Engineer: The target is a helix-turn-helix domain-containing protein from Streptomycetaceae: MAADAVRLIPRTLTLVLNDQGLSLRATAAGSGVNRQAIADLLAGRSWPDVATVARLAHFTGTNLWPDAIKIDRKRTH

The starting antibody Fv, numbered sequentially along its heavy (HC) and light (LC) chains, is: VH: QVQLQQSGDDLVKPGASVKLSCKASGYDVIYSQMDWIKQRPGQGLEWIGRINPRTGDTYYNEIFKGKATLTVDISSSTAYIQLSSLSSEDSAVYFCARDIVLLGVLDYWGQGTSVTVSS VL: DIQMTQSPASLSASVGETVTITCRTSGDTMGDLAWYQQKQGKSPQLLVYNADTLADGVPSRFSGSGSVTQYTLKISSLQPEDFGNYYCQHGNSSLTTFGGGTKVEIK

Analyst: All structures and outcomes here are computed predictions, unverified by measurement.

Engineer: What does HC p.Leu103Asp do?

Analyst: Predicted affinity is essentially unchanged, so the starting design remains the reference. Neither side chain keeps contact with the target from this CDR-H3 position, which may be why the charge is tolerated.

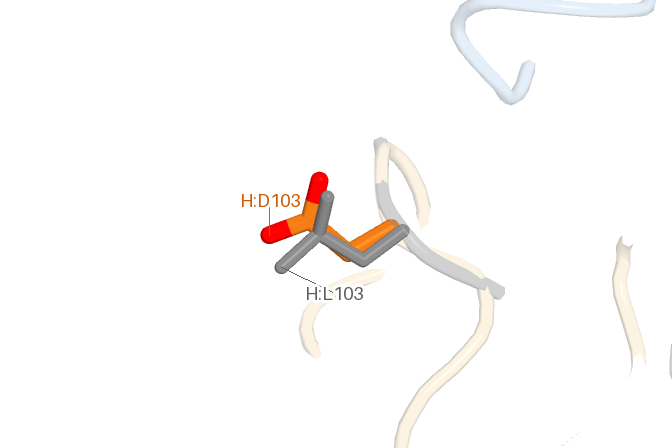
HC p.Leu103Asp, with the old side chain gray and the new orange; target residues, blue in other close-ups, are too distant to appear. These views use one predicted model apiece and draw its polar contacts as dashes; the text counts only contacts that most of the models share.

Engineer: How about HC p.Ser32Phe/p.Asn52Tyr with LC p.Asn92Gln?

Analyst: That variant is predicted to bind far more weakly. HC Tyr52 still hydrogen-bonds to target Asp19, but HC positions 30 and 32 lose their backbone hydrogen bonds to target Asn18. HC Tyr31 gains one there while losing its bond to target Arg11. LC position 92 has little contact to lose. The bulky phenylalanine may displace CDR-H1, though its effect isn't isolated.

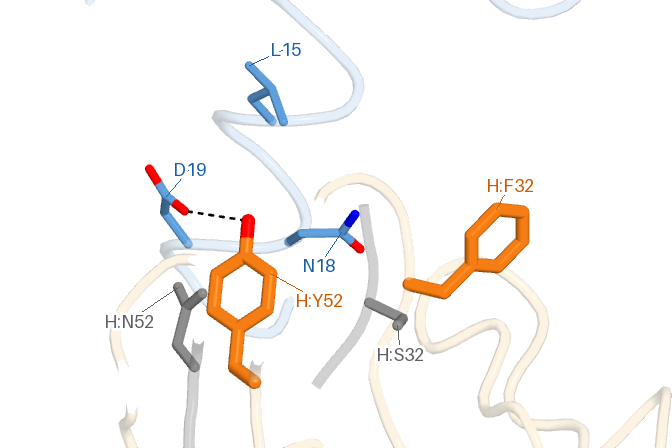
HC p.Ser32Phe/p.Asn52Tyr beside target Leu15, Asn18 and Asp19.

Engineer: And HC p.Gln33Ala/p.Thr55Tyr with LC p.Met30Asp?

Analyst: Predicted affinity decreases sharply, and no reliable binding arrangement emerges. In the reference, HC Gln33 hydrogen-bonds to the backbone of target Asn18, HC Thr55 grazes target Asp19, and the LC Met30 backbone bonds to target Arg25. Alanine cannot replace glutamine's bond, but any of the substitutions could be responsible.

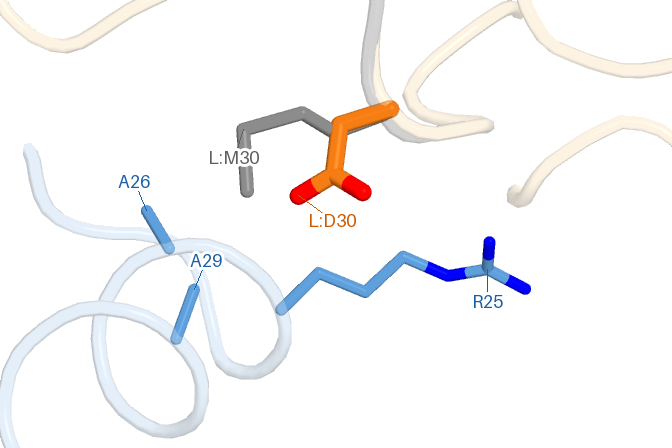
LC p.Met30Asp, overlaid on the reference pose, near target Arg25, Ala26 and Ala29.

Engineer: What happens with HC p.Tyr31Phe?

Analyst: It performs about the same in silico, and the reference stays. Removing the hydroxyl costs a hydrogen bond to target Arg11, but the ring still rests against target Arg11, Thr14 and Leu15. Covering this helix surface seems to matter more than the bond.

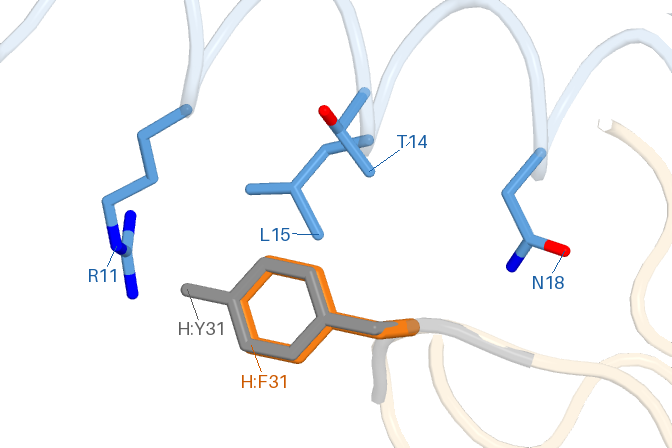
HC p.Tyr31Phe against target Arg11, Thr14 and Leu15.

Engineer: What about HC p.Ser32Thr/p.Gly104Leu?

Analyst: The pair is computed to be favorable and becomes the reference. HC Thr32 preserves the backbone bond to target Asn18. HC Leu104 reaches target Ser23, which glycine did not, while LC Asp32 loses its hydrogen bond to that serine. The added packing may outweigh that loss, but neither substitution can be credited alone.

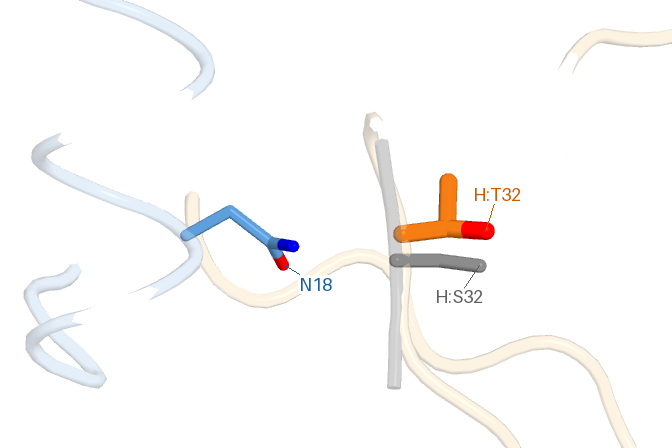
HC p.Ser32Thr beside target Asn18.

Engineer: How does HC p.Asn52Lys/p.Leu102Trp compare?

Analyst: It underperforms the new reference in silico. HC Lys52 trades asparagine's bond to target Asp19 for bonds to the backbone of target Asn18 and Asp19, and HC Gln33 loses its bond. HC Trp102 keeps the backbone pairing with target Leu24, but its packing shifts from that leucine to target Ser23. Either larger side chain may disturb the fit.

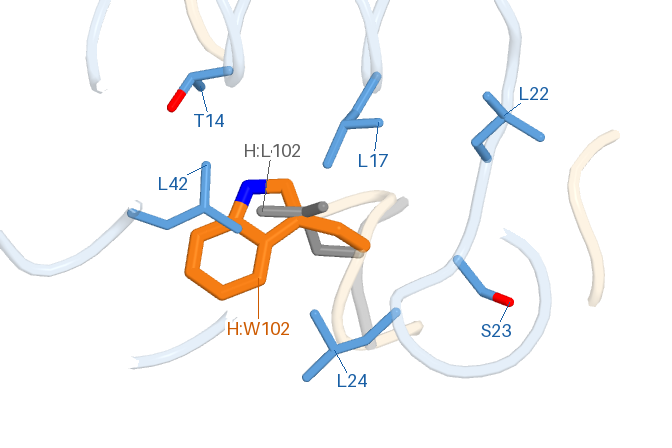
HC p.Leu102Trp among target Leu17, Ser23, Leu24 and Leu42.

Engineer: And HC p.Asn52Arg with LC p.Asn50Gly?

Analyst: Predicted affinity holds level, so neither is kept. HC Arg52 bonds to the backbone of target Asp19, and HC Thr55 settles against that residue, perhaps offsetting the lost bond between HC Gln33 and target Asn18. The glycine removes only glancing contacts with target Arg25 and Arg35.

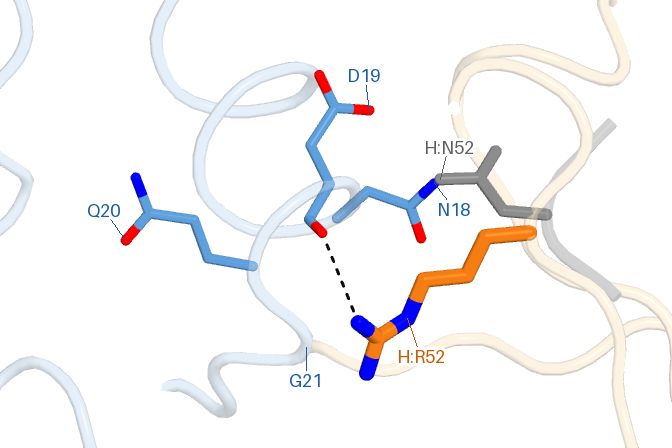
HC p.Asn52Arg near target Asn18, Asp19, Gln20 and Gly21.

Engineer: What comes of HC p.Tyr31Phe with LC p.Met30Lys/p.Gly91Ala?

Analyst: Predicted affinity increases, making this the reference. HC Phe31 covers the same helix patch as the tyrosine. LC Lys30 lies against target Arg25 in place of methionine's backbone bond, and LC Ala91 has no lasting target contact. Phenylalanine alone was neutral earlier, which suggests the LC substitutions contribute, though the contacts don't show how.

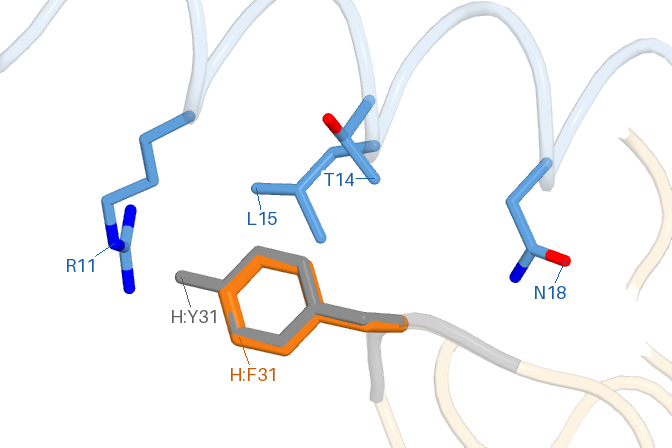
HC p.Tyr31Phe with target Arg11, Thr14, Leu15 and Asn18.

Engineer: What does HC p.Asp57Thr give?

Analyst: It is computed to be neutral and is not carried forward. This CDR-H2 position makes no persistent contact with the target, with or without its charge.

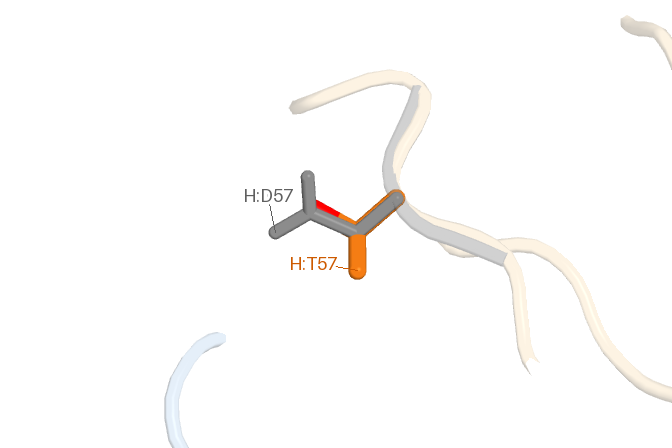
HC p.Asp57Thr, with no target residue close enough to draw.

Engineer: How about HC p.Phe31Tyr/p.Arg54Tyr?

Analyst: This is computed to be strongly unfavorable, and the antibody cannot be placed with confidence. In the reference, HC Arg54 forms a salt bridge with target Asp19, which a neutral tyrosine cannot reproduce. Since earlier designs accommodate HC Tyr31, losing the arginine is the likelier cause.

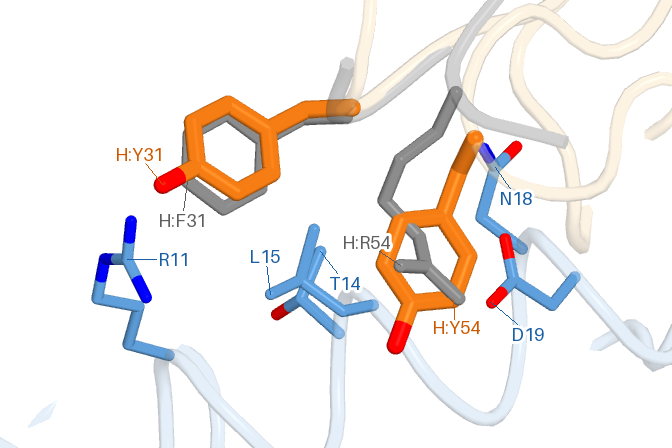
HC p.Phe31Tyr/p.Arg54Tyr, overlaid on the reference pose, near target Arg11, Leu15 and Asp19.

Engineer: And HC p.Asp99Phe?

Analyst: It is predicted to bind more tightly and becomes the reference. Neither residue steadily touches the target. Elsewhere, HC Thr55 comes to rest on target Asp19, and the positive charge of LC Lys30 approaches that of target Arg25, hardly an obvious benefit. The contacts don't explain the gain well; phenylalanine might act indirectly by shaping CDR-H3.

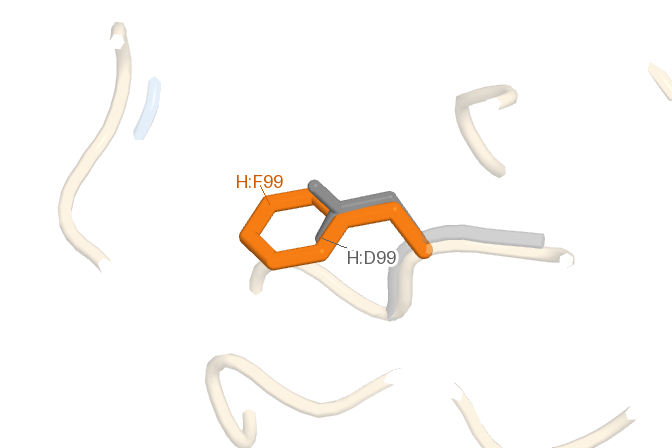
HC p.Asp99Phe, with no target residue within drawing range.

Engineer: What about HC p.Thr55Arg with LC p.Thr29Ile?

Analyst: The variant ties in silico, so the reference stands. HC Arg55 leans on target Asp19 as threonine does, without forming a salt bridge, and LC position 29 stays out of contact. HC Arg54 gains packing against target Leu15 and Asp19, to no evident advantage.

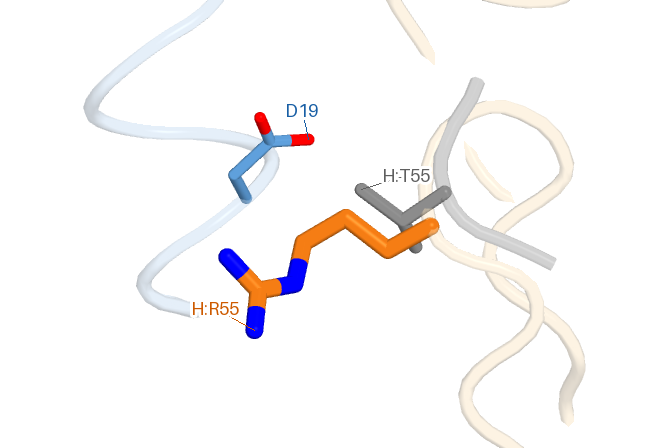
HC p.Thr55Arg beside target Asp19.

Engineer: How does HC p.Phe31Met/p.Arg54Gln fare?

Analyst: Predicted affinity decreases. HC Met31 covers the same target residues as phenylalanine, but HC Gln54 gives up the salt bridge and only brushes target Leu15 and Asp19. A new salt bridge between HC Asp28 and target Arg11 apparently doesn't compensate. This again suggests that the positive charge at HC position 54 matters.

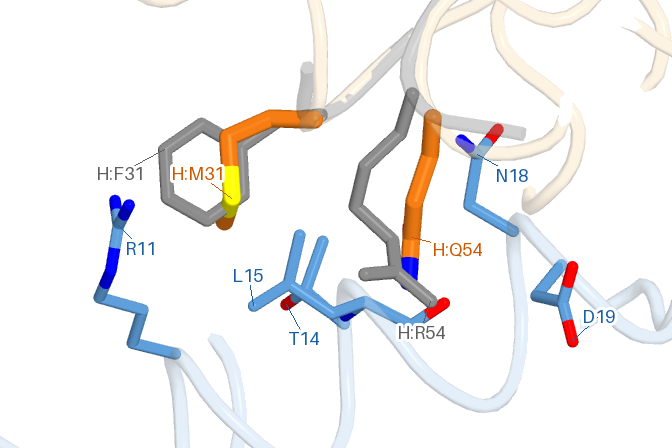
HC p.Phe31Met/p.Arg54Gln along target Arg11, Thr14, Leu15 and Asp19.

Engineer: And the trial with HC p.Thr55His/p.Val101Met/p.Leu102Asn?

Analyst: The combination is computed to be unfavorable. HC Met101 retains valine's contacts with target Asn18, Gly21 and Leu22. HC Asn102 keeps the backbone pairing but loses target Leu17, and a polar amide probably suits this leucine patch poorly. However, HC His55 scarcely reaches target Asp19, and HC Asn52 switches its bond from there to the backbone of target Asn18, so the cause may be shared.

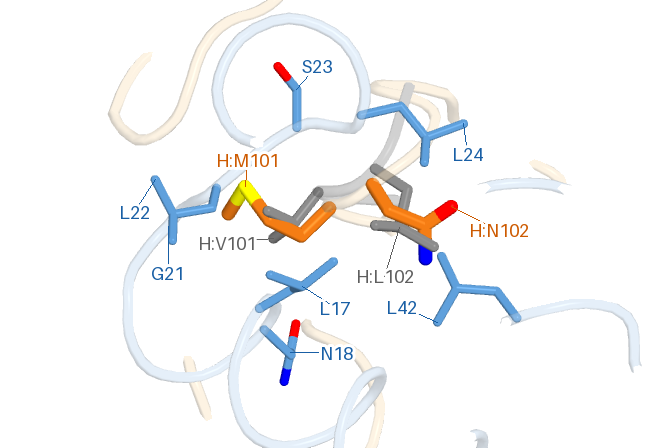
HC p.Val101Met/p.Leu102Asn among target Leu17, Asn18, Leu22, Leu24 and Leu42.

Engineer: What does HC p.Val105Lys do?

Analyst: Predicted binding hardly moves, and valine stays. Neither side chain engages the target consistently. HC Leu102 loses contact with target Leu17 here too, so that contact alone appears dispensable.

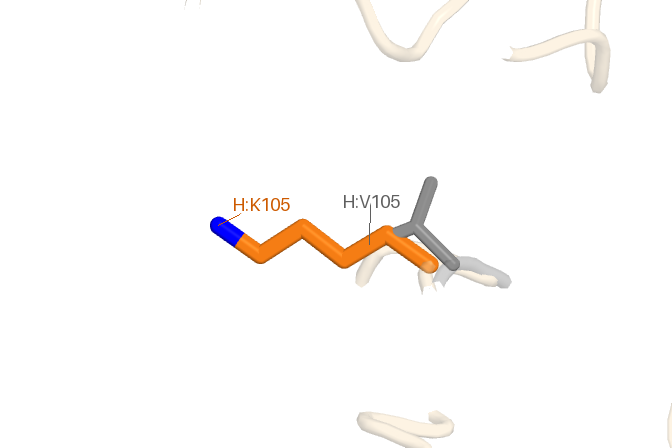
HC p.Val105Lys, with no target residue near enough to show.

Engineer: What happens with HC p.Phe31His/p.Leu102Tyr?

Analyst: The design is predicted to bind more weakly. HC His31 keeps target Leu15 but lets go of target Arg11 and Thr14. HC Tyr102 retains the backbone bond and its contact with target Leu42, while shifting from target Leu17 to Ser23 and Leu24. LC Asp32 also stops packing against target Arg25. Both replacements are more polar, which may suit these surfaces less well.

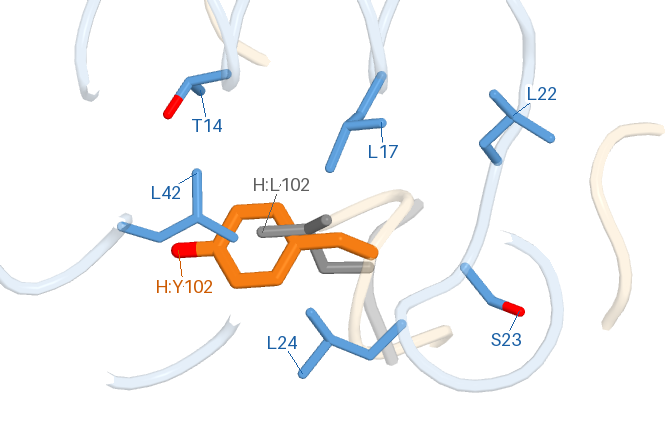
HC p.Leu102Tyr among target Leu17, Ser23, Leu24 and Leu42.

Engineer: And HC p.Ile30Tyr/p.Asn52Gln?

Analyst: It underperforms in silico. HC Ile30 sits against target Leu15 and bonds through its backbone to target Asn18, whereas tyrosine only skims both. HC Gln52 still bonds to target Asp19, but HC Thr55 slips off that residue and HC Val101 off target Leu22. A loosened CDR-H1 is a plausible cause, though the longer glutamine may contribute.

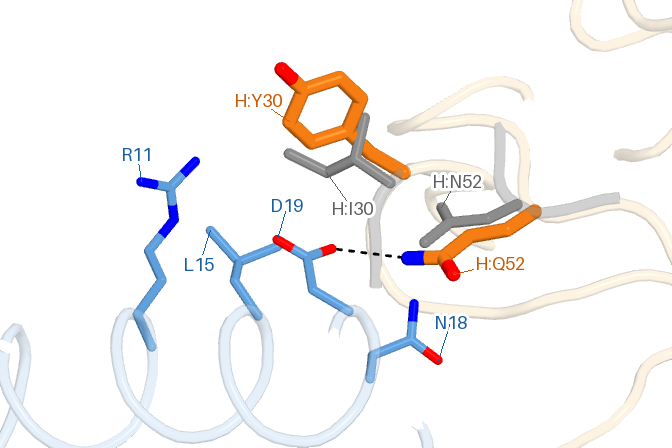
HC p.Ile30Tyr/p.Asn52Gln near target Leu15, Asn18 and Asp19.

Engineer: Which design is best overall?

Analyst: The one carrying HC p.Tyr31Phe/p.Ser32Thr/p.Asp99Phe/p.Gly104Leu and LC p.Met30Lys/p.Gly91Ala. It far outperforms the start in silico, with a confidently predicted interface. Its sequence is: VH: QVQLQQSGDDLVKPGASVKLSCKASGYDVIFTQMDWIKQRPGQGLEWIGRINPRTGDTYYNEIFKGKATLTVDISSSTAYIQLSSLSSEDSAVYFCARFIVLLLVLDYWGQGTSVTVSS VL: DIQMTQSPASLSASVGETVTITCRTSGDTKGDLAWYQQKQGKSPQLLVYNADTLADGVPSRFSGSGSVTQYTLKISSLQPEDFGNYYCQHANSSLTTFGGGTKVEIK

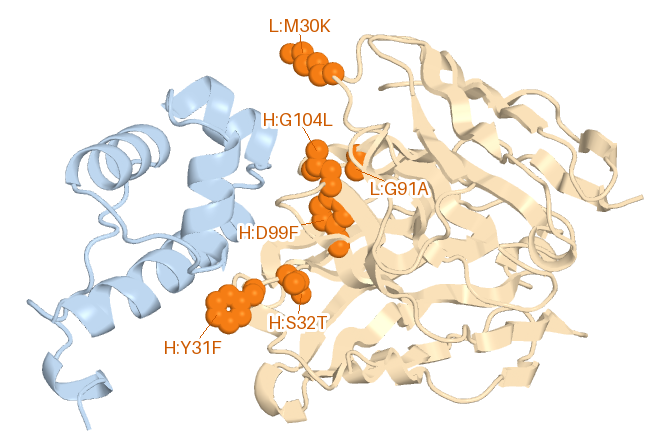
The final complex, with the target pale blue, the binder pale orange and the substituted side chains as orange spheres.

Engineer: What does this target want from a binder?

Analyst: Along the target helix from Arg11 to Asp19, the predictions favor isoleucine at HC 30, phenylalanine or tyrosine at HC 31, and a small residue at HC 32, preserving the backbone bonds to target Asn18. HC Gln33 and Asn52 supply hydrogen bonds, and HC Arg54 supplies the charge opposite target Asp19.

Around the adjoining target loop and leucine patch, they favor aliphatic side chains: HC Val101, Leu104 and Leu102, whose backbone pairs with target Leu24. LC Lys30 and Asp32 meet target Arg25, the aspartate through a salt bridge. HC Phe99 is favored without direct contact.

The predictions argue against replacing HC Arg54, placing aromatics at HC 30 or 32, or making HC 102 aromatic or polar, although each of those warnings rests on combined substitutions.